# Tuning a nanobody against metallo-beta-lactamase domain-containing protein 1

The starting design was a 124-residue nanobody (VHH) directed at metallo-beta-lactamase domain-containing protein 1, from an amniote. All structures and outcomes described here came from computation, and none was measured in an experiment.

Target sequence: MSLPRPPPPPPSRPVHTAPLGLSRIPGAPYAVEVLQEGYSRALPDGSTQADGSVTLLRGPRLTLVDTGGALGAGAAAGAAGSPGGAPGDISHVVCTHGHSDHAGNLNLFPGATLLVGFDLSQGEGLYLPHGLGSGAPYPIDPGHVEVLPTPGHTAAHTSVLVRGTALGTVLVAGDLFEREGDEGAWQALSEDPARQERSRRQALALADVVIPGHGPPFRVLRVGGAPSGAGSSQGQPVGGGDTSHP

Starting nanobody: QVQLVESGGGLVQPGGSLRLSCAASGFTLSNPNMAWFRQAPGKEREGVSWLLSSIGTKTYVDSVKDRFTISRHNANNTVYLQMNMLKPEDTAIYYCAASAKNLWDLEEDAYDYWGQGTQVTVSS

Predicted structure:
């Protein structure tokens, strides 16, 4: 019998981050393009307006990560209609989870391989085996683009890891991270905060840039060691923000 | 059946170097995920370095980044942790761990097999 895992330590110091300030990250074989920046804002009547980030991975296996909400014009519709970006060109669509503001436009991509949380499917209702539910990554393009199980916000939540960009490793996080500065706030939106904390810690060990579900991209700045190859850069502790979000 | 045997610990002065070895045997899965964990006196065990074969990468806890290097030599089924610029804070029992599953997880409960540990002491 193994010893029980000790609880994760409480955040004893903030993760240092900085806004990215860019909507496109160059790279080869993959560039990362934020087509829609997600948002979330509380209204005075207690309701919330929100939509999820929509991100395109431009490379040999053209991949869209999240599709926005169903009830409005979204970046997914634009990606489907753009020159050279017709739905048939997109090889994979990954919805990080099945919430309505992330999976609302799947119908635009009937020719793609679809990952919705831990569901992997192709046209005509074909569902394929995968290891996401047992913790294994799914390789979209091995060594370059992997779908990682990042449970917590929902039980079947995924994020997409893109390696080798001009800014290093990019995580298209979904709601693993609501936004830069969501410490202390994301827990109320989580189905399993302890599991999500574990997923967040694992992701931060790998990512140089995070594209969150409901905010602009941000950089992860690591203290205690030299930045990889770049001059020193000092981040600011992430501050509070809007905590209302479905 | 699966065994992990660490070696290479010892006493070293601050600023010095050590190389830990973890000889692995009995695995049926080629290229399992491998990790080094450490436990300092009076502290909880913490991850140090990971060789995540499942996604083809290595990672390190921030406090050892650029000082420690994990590597694997498949011909002799051995994983190494090269530890440079050692500090008194690195004093701990170091454990080699392995997962037989195709995971990307960094937490210790994802690792099924453990060595007995080797003591590293950094002291003037």
């Amino acid at each position: 019998m193994s010893l029980p895992r000790p609880p994760p330590p409480p955040p004893s110091r903030p993760v240092h981050t900085a806004p990215l300030g860019l909507s496109r990250i160059p790279g080869a074989p993959y560039a990362v393009e934020v087509l829609q920046e997600g948002y979330s804002r509380a209204l005075p009547d207690g309701s919330t307006q929100a939509d999820g980030s929509v991100t395109l991975l431009r490379g040999p296996r053209l991949t869209l990560v999240d599709t926005g909400g169903a009830l409005g014009a979204g970046a997914a519709a634009g990606a489907a209609g753009s020159p050279g970006g017709a739905p048939g060109d997109i090889s994979h669509v990954v919805c990080t989870h099945g919430h309505s503001d992330h999976a609302g436009n799947l119908n635009l991509f009937p020719g793609a391989t679809l990952l919705v949380g831990f569901d992997l499917s192709q046209g005509e209702g074909l569902y394929l085996p995968h290891g996401l539910g047992s913790g294994a990554p799914y390789p979209i393009d091995p060594g370059h683009v992997e779908v990682l199980p990042t449970p917590g916000h929902t039980a079947a939540h995924t994020s997409v890891l893109v390696r080798g960009t001009a800014l290093g490793t990019v995580l298209v996080a979904g709601d693993l991270f609501e936004r830069e500065g969501d410490e202390g706030a994301w827990q109320a939106l989580s189905e399993d905060p302890a599991r999500q904390e574990r997923s967040r810690r694992q992701a931060l060990a790998l990512a140089d840039v995070v594209i969150p579900g409901h905010g602009p991209p941000f950089r992860v700045l690591r203290v205690g060691g030299a930045p990889s190859g770049a001059g020193s850069s000092q981040g600011q502790p992430v501050g509070g923000g809007d905590t209302s979000h479905p | 059946q699966v065994q992990l045997v660490e070696s290479g610990g010892g006493l070293v002065q601050p600023g010095g170097s050590l190389r830990l070895s973890c000889a692995a045997s009995g695995f049926t899965l080629s290229n399992p995920n491998m990790a080094w964990f450490r436990q300092a006196p009076g502290k909880e065990r913490e991850g140090v370095s990971w060789l995540l074969s499942s996604i083809g990468t290595k990672t390190y806890v921030d406090s050892v980044k650029d000082r420690f290097t994990i590597s694997r030599h498949n011909a002799n089924n051995t994983v190494y942790l090269q530890m440079n610029m050692l500090k008194p804070e690195d004093t701990a029992i170091y454990y080699c761990a392995a997962s037989a599953k195709n995971l990307w997880d960094l937490e210790e409960d994802a690792y099924d097999y453990w060595g007995q540990g080797t003591q590293v002491t950094v002291s003037s």

Residues are numbered sequentially along each chain, without an antibody numbering scheme. The nanobody sat mainly on its CDR2 and CDR3 loops. CDR2 reached from target Pro137 across the strand residues Glu146 and Arg163 to the helical Ala205 and Leu206. In CDR3, Trp104 lay between target Pro137, Leu148 and the helix, while Asp105, Glu107 and Asp109 paired with target Arg198 and Arg201.

Each step mutated the current lead, the best design up to that point, and was compared with it.

## Step 1: Ser54Lys and Asp105Lys

In the binder's CDR2, Ser54 rested against target Pro137. In CDR3, Asp105 touched target Gln202 and formed a salt bridge with Arg198. With lysine at both positions, predicted affinity fell sharply.

No reliable binding pose emerged. Lys105 would put a positive charge beside an arginine, a plausible source of repulsion, though Lys54 may also have contributed.

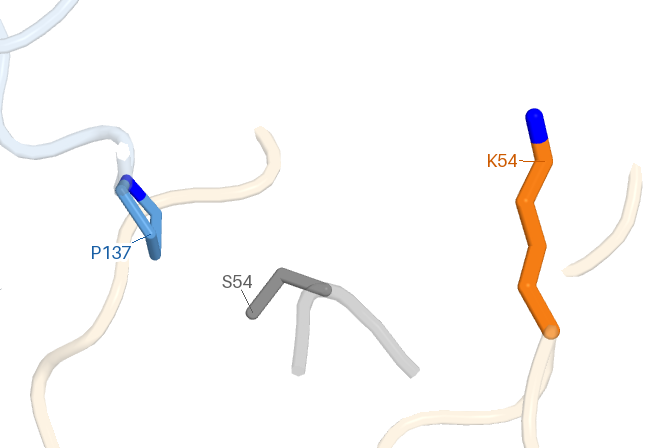
Ser54Lys near target Pro137, overlaid on the earlier pose, with the old side chain gray, the new one orange and target residues blue. In every panel, a dashed line is a polar contact in that particular model; only those that persist from model to model count as bonds in the text.

## Step 2: Asp105Leu

Binder Asp105, the partner of target Arg198, was next replaced alone, with leucine. The variant was predicted to bind more loosely than the current lead.

Leu105 still touched target Gln202, and in a shifted pose the backbone of binder Leu106 hydrogen-bonded to that glutamine. The salt bridge was gone, however, which probably explains the decline.

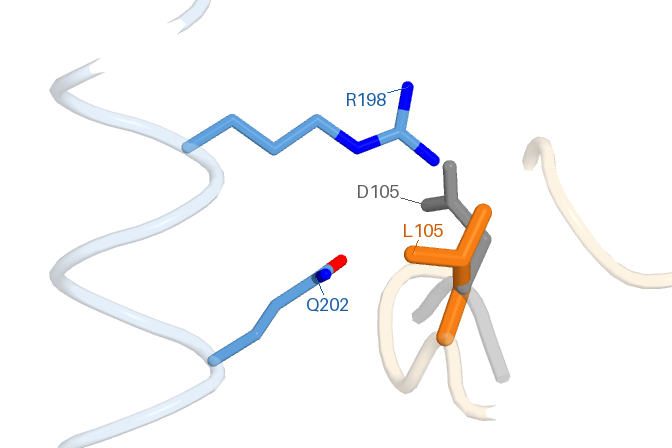
Asp105Leu with target Arg198 and Gln202.

## Step 3: Ile55Leu

Ile55 in CDR2 contacted target Pro137 and Glu146, and its backbone hydrogen-bonded to Arg163. Introducing leucine gave an improvement in predicted binding, and this variant became the current lead.

Leu55 kept those contacts and also reached target Leu148, although binder Gly56 lost its backbone hydrogen bond to Arg163. Leucine branches one carbon farther from the backbone than isoleucine, which seemed to suit this nonpolar patch.

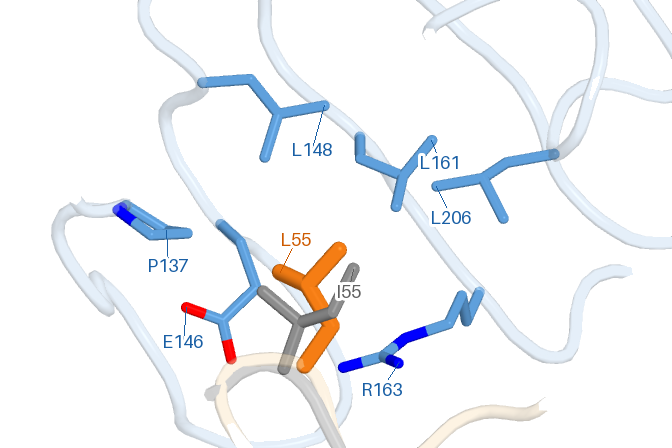
Ile55Leu among target Pro137, Glu146, Leu148 and Arg163.

## Step 4: Leu55Ile and Asp105Thr

Binder Leu55, against target Pro137, Glu146 and Leu148, returned to isoleucine, while Asp105, paired with target Arg198, became threonine. The modelled interaction suffered badly.

Ile55 gave up target Leu148 as the Gly56 bond returned. Thr105 hydrogen-bonded to target Gln202 but made no salt bridge, and binder Trp104 lost some packing. The variant probably paid both for undoing step 3 and for removing the charge.

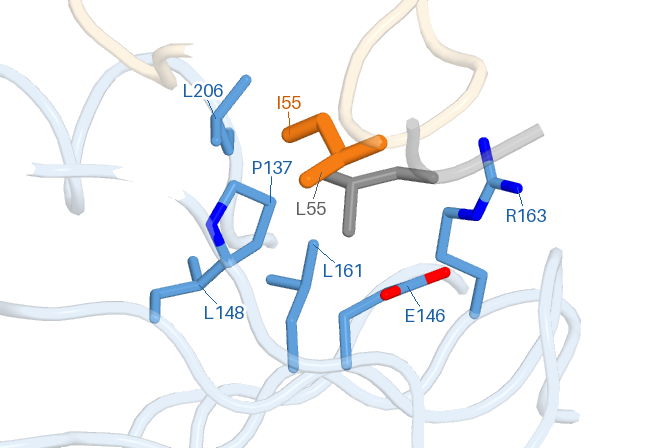
Leu55Ile with target Pro137, Glu146, Leu148 and Arg163.

## Step 5: Thr57Met and Lys58His

In CDR2, Thr57 only grazed target Arg163 and Leu206, and Lys58 had no lasting contact. Incorporating methionine and histidine boosted predicted affinity, so both were carried forward.

The pose adjusted, with Met57 lying against target Leu161, Arg163 and Leu206, and binder Leu52 also meeting Leu206. His58 found no steady partner. Methionine's long, flexible side chain could reach nonpolar surface that threonine missed, making it the likelier contributor, though it was not tested alone.

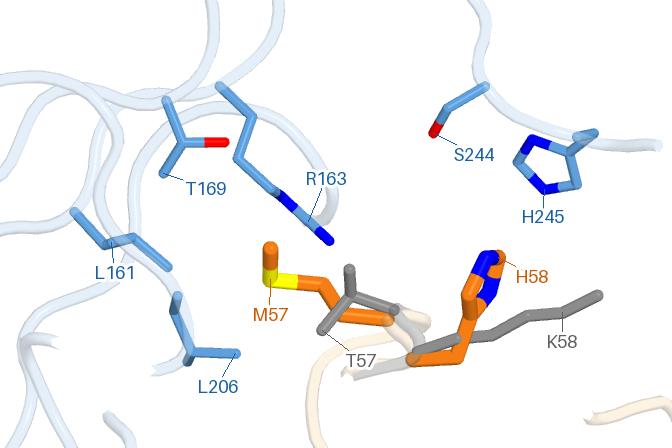
Thr57Met and Lys58His near target Leu161, Arg163 and Leu206.

## Step 6: Leu55Phe and Thr59Asp

Binder Leu55 covered target Pro137, Glu146 and Leu148. Thr59, also in CDR2, touched target Ala205 and Leu206 and hydrogen-bonded to the Ala205 backbone. Phenylalanine and aspartate together greatly weakened predicted binding.

The variant could not be placed with confidence. The ring may have been too bulky, or the carboxylate ill suited to a largely nonpolar site.

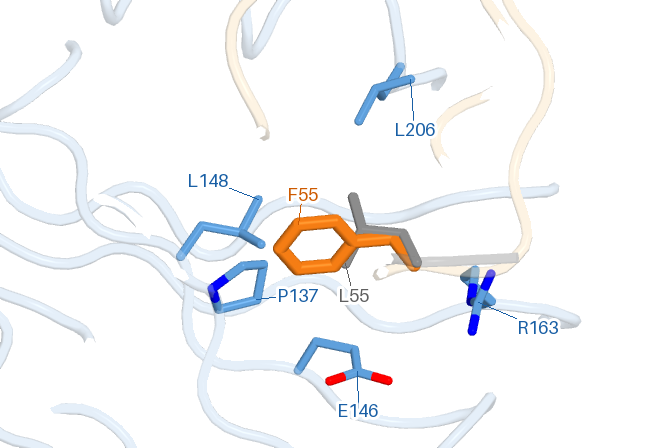
Leu55Phe overlaid on the earlier pose, beside target Pro137, Glu146 and Leu148.

## Step 7: Gly56Tyr and Thr59Ser

Binder Gly56, in slight contact with target Arg163, became tyrosine, and Thr59, bonded to target Ala205, became serine. Predicted affinity decreased relative to the current lead.

In a shifted pose, Tyr56 reached target Pro142 and Gly143 and made a backbone hydrogen bond to Arg163. Ser59, however, only brushed target Ala205 and Leu206, and binder Met57 left target Leu161. Threonine's methyl group may help seat its hydroxyl, but the tyrosine could equally have displaced the loop.

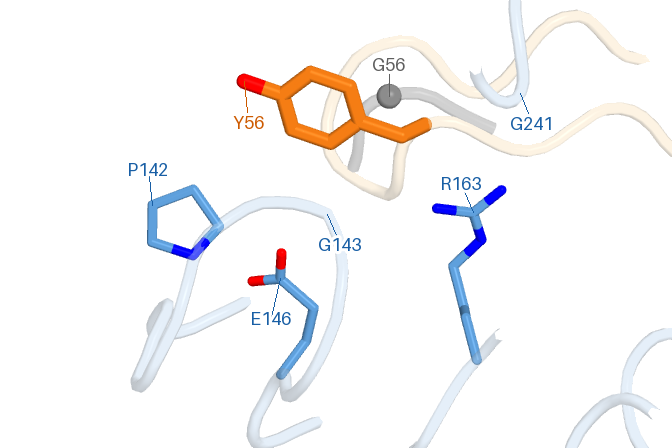
Gly56Tyr with target Pro142, Gly143 and Arg163.

## Step 8: Thr59Leu and Trp104Tyr

Binder Thr59 held target Ala205 and Leu206. Trp104 spanned target Pro137, Leu148, Pro149, Thr150, Gln202, Ala203 and Leu206, with hydrogen bonds to Pro149 and Gln202. With leucine and tyrosine in their places, binding was predicted to be looser.

Tyr104 kept the bond to the Pro149 backbone but lost target Thr150, Gln202 and Ala203. Leu59 retained only target Leu206, and neighboring contacts slipped as the pose moved. The smaller ring and the missing hydroxyl at 59 could both have mattered.

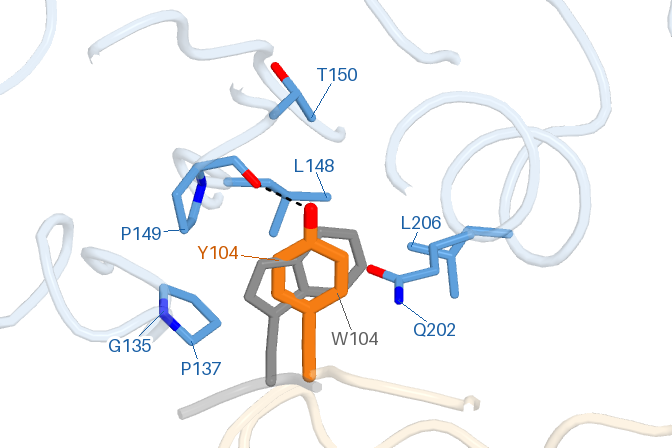
Trp104Tyr among target Pro137, Leu148, Pro149, Thr150, Gln202 and Leu206.

## Step 9: Leu55Met and Glu107Thr

Binder Leu55 touched target Pro137, Glu146 and Leu148, while Glu107 in CDR3 lay along target Arg198 and formed a salt bridge with Arg201. Introducing methionine and threonine brought a steep decline in predicted binding.

The pose shifted and Met55 lost target Glu146. Thr107 still touched Arg198, but the bridge to Arg201 disappeared. Losing that charge pair was a likely cost, though it could not be separated from the change at 55.

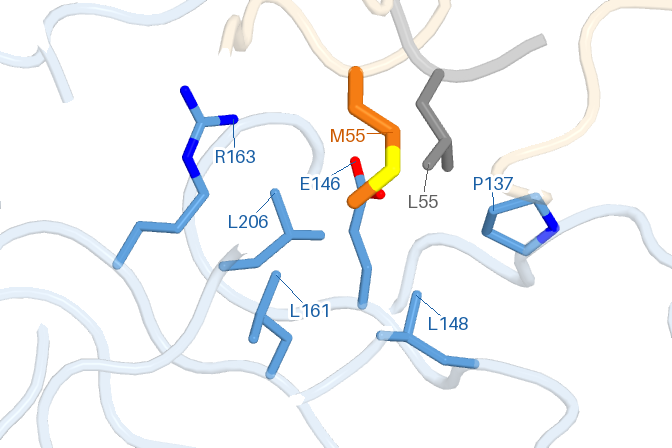
Leu55Met with target Pro137, Glu146, Leu148 and Arg163.

## Step 10: Leu55Ser and Met57Glu

Binder Leu55 and Met57 together covered a patch that included target Pro137, Leu148, Leu161 and Leu206. When they became serine and glutamate, the predicted interaction suffered severely.

No dependable pose was found. Both mutations offered polar groups to mostly hydrophobic surface, and the nearby target Arg163 apparently gave the glutamate too little in return.

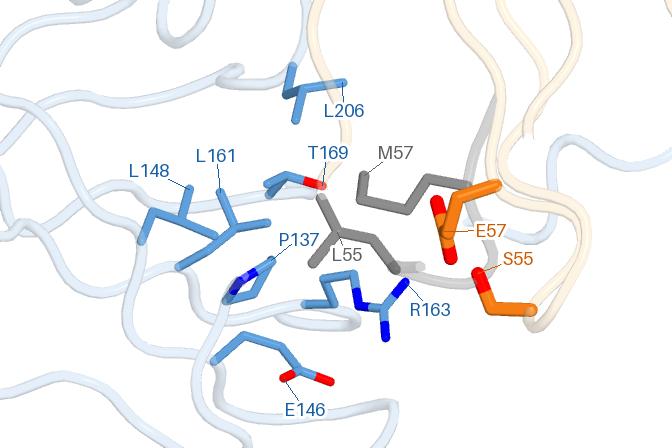
Leu55Ser and Met57Glu overlaid on the earlier pose, near target Pro137, Leu148, Leu161, Arg163 and Leu206.

## Step 11: Thr59Glu

Binder Thr59, hydrogen-bonded to the backbone of target Ala205, was changed alone to glutamate. This reduced predicted affinity by a wide margin.

Glu59 touched target Leu206 but lost Ala205. As the pose shifted, binder Leu52 left target Leu206 and binder Met57 left target Leu161. A charged carboxylate cannot donate a hydrogen bond as threonine can, and the longer side chain probably unsettled the rest of CDR2.

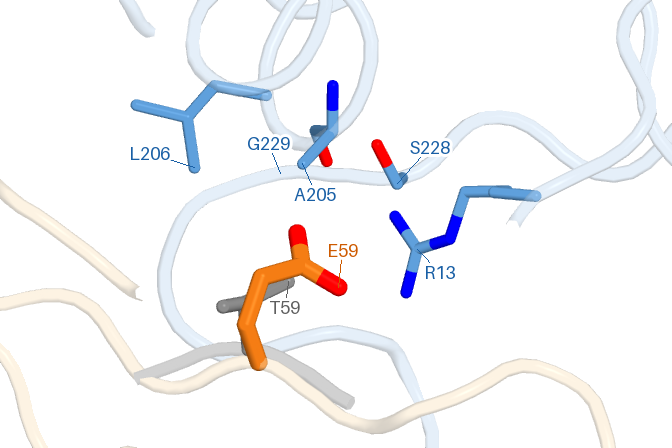
Thr59Glu beside target Ala205 and Leu206.

## Step 12: Leu55Tyr and Thr59Trp

Binder Leu55, beside target Pro137 and Leu148, became tyrosine, and Thr59, beside target Ala205 and Leu206, became tryptophan. The pair weakened computed binding drastically.

The pose was too uncertain to read contacts from. Crowding was a reasonable explanation, since both sites had accommodated much smaller residues.

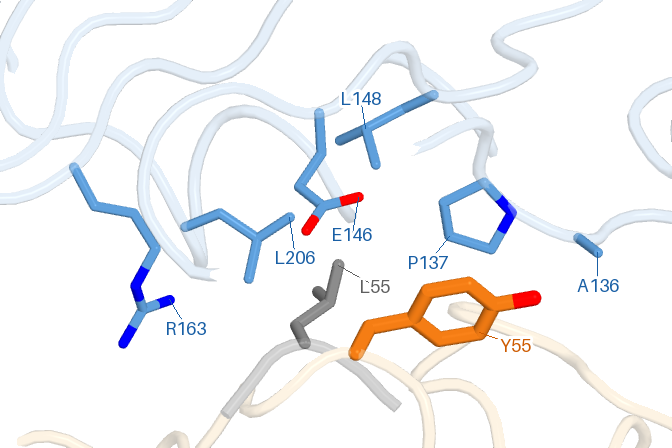
Leu55Tyr with target Pro137, Glu146, Leu148 and Arg163.

## Step 13: Asn102Leu and Ala110Pro

In CDR3, Asn102 skimmed target Gly135, Ala136 and Pro137, and Ala110 skimmed target Arg198. With leucine and proline substituted, predicted affinity dropped far below that of the current lead.

No convincing pose remained. Such light contacts did not explain the loss, though either mutation might have changed the shape of CDR3.

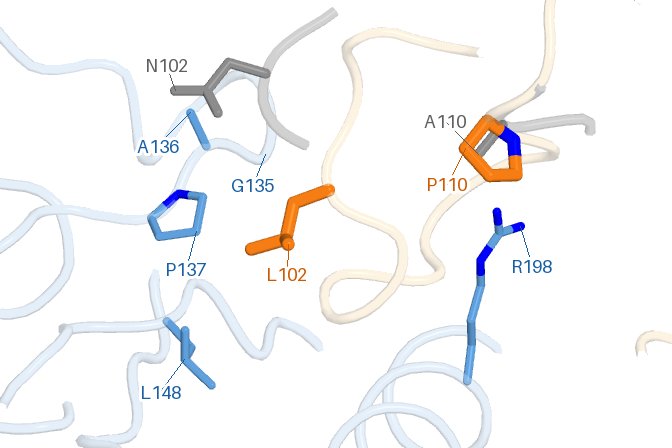
Asn102Leu and Ala110Pro overlaid on the earlier pose, near target Gly135, Ala136, Pro137 and Arg198.

## Step 14: Asn102Pro and Leu103Asp

Binder Asn102, at the edge of the target's Gly135 to Pro137 loop, became proline, and Leu103, against target Gly135, became aspartate. The variant was predicted to bind more tightly and became the current lead.

Both new residues touched what their predecessors had, and binder Asp105 lost contact with target Gln202 as the pose shifted. The contacts therefore did not account for the gain. Proline may have stiffened CDR3, or aspartate may have suited the rim better than leucine.

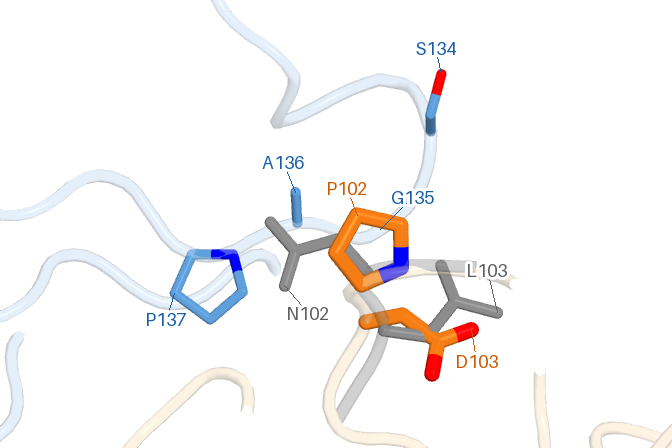
Asn102Pro and Leu103Asp near target Gly135, Ala136 and Pro137, with the old binder overlaid on the new pose.

## Step 15: His58Ile

Binder His58 by then had only a glancing contact with target Val238. Introducing isoleucine produced essentially no shift in predicted binding, and histidine was kept.

Ile58 had no consistent target partner, and binder Leu52 left target Leu206 in a shifted pose. Lysine, histidine and isoleucine all made little contact here, suggesting that this side chain contributed little.

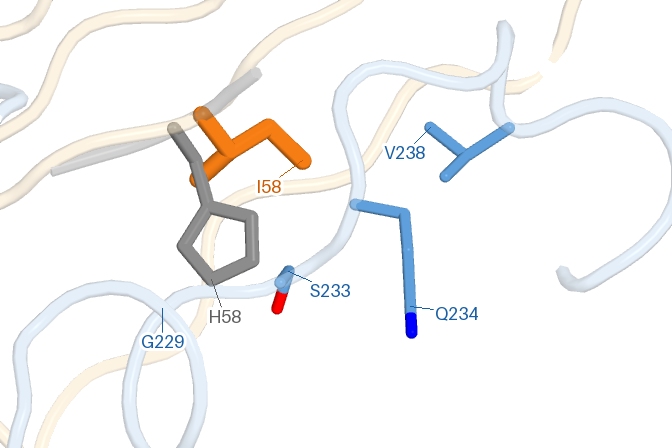
His58Ile near target Ser233, Gln234 and Val238.

## Step 16: Pro102Leu and Leu106Gln

In CDR3, Pro102 brushed the target loop around Ala136, and Leu106 leaned on target Gln202. With leucine at 102 and glutamine at 106, the predicted interaction suffered heavily.

The variant had no trustworthy pose. Leu102 had also featured in the large drop of step 13, which cast suspicion on it, but both times it came with another mutation.

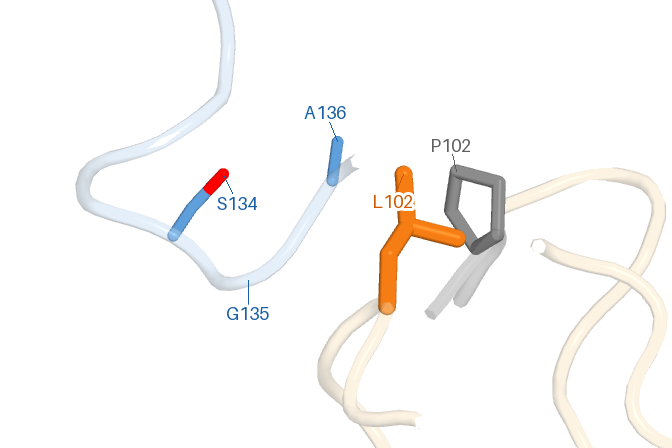
Pro102Leu beside target Ser134, Gly135 and Ala136.

## Step 17: Leu106Phe

Binder Leu106, against target Gln202, was changed alone to phenylalanine. Incorporating the ring reduced predicted affinity.

Phe106 added contacts with target Ala205 and Leu206, but the pose moved. In CDR2, Leu52 lost target Leu206, Met57 lost target Leu161, and Thr59 lost its bond to target Ala205. The ring seemed to gain its own contacts at the other loop's expense.

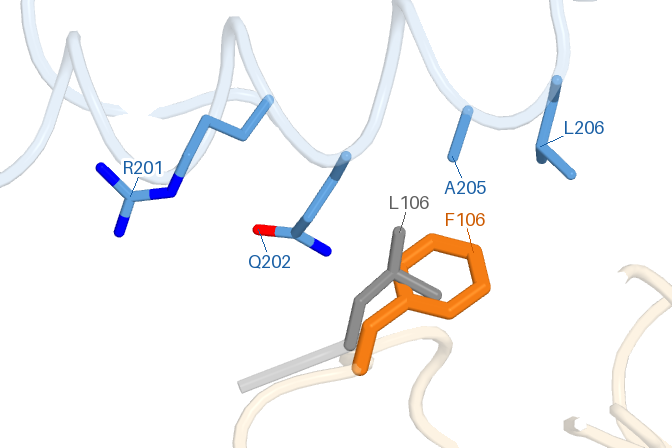
Leu106Phe with target Gln202, Ala205 and Leu206.

## The resulting design

The best design overall came from step 14 and carried Ile55Leu, Thr57Met, Lys58His, Asn102Pro and Leu103Asp. Its interface was modelled with confidence, and its predicted binding was far better than that of the starting design.

Final nanobody: QVQLVESGGGLVQPGGSLRLSCAASGFTLSNPNMAWFRQAPGKEREGVSWLLSSLGMHTYVDSVKDRFTISRHNANNTVYLQMNMLKPEDTAIYYCAASAKPDWDLEEDAYDYWGQGTQVTVSS

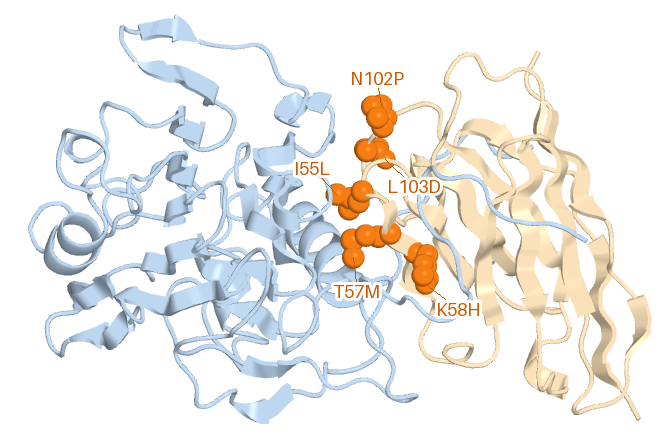
The whole final complex, with the target pale blue, the binder pale orange and side chains that differ from the start as orange spheres.

## What this target wants from a binder

The predictions favored nonpolar, nonaromatic side chains in CDR2: leucine at 55 against target Pro137 and Leu148, and methionine at 57 against target Leu161 and Leu206. At 59 they favored threonine, small and able to hydrogen-bond to the target's Ala205 backbone. Position 58 appeared tolerant.

In CDR3, they favored tryptophan at 104 to span the target's strand and helix, leucine at 106, and acidic residues at 105 and 107 facing target Arg198 and Arg201. Asp109 also paired with Arg198 but was never varied. Pro102 and Asp103 were favored as a pair, for reasons that remained unclear.

The clearest things to avoid, each predicted to weaken binding on its own, were removing the charge at 105, glutamate at 59 and phenylalanine at 106. Aromatic or polar residues at 55, glutamate at 57 and leucine at 102 were also disfavored, though only in combinations. Added contacts did not pay off in the predictions when CDR2 lost its hold elsewhere.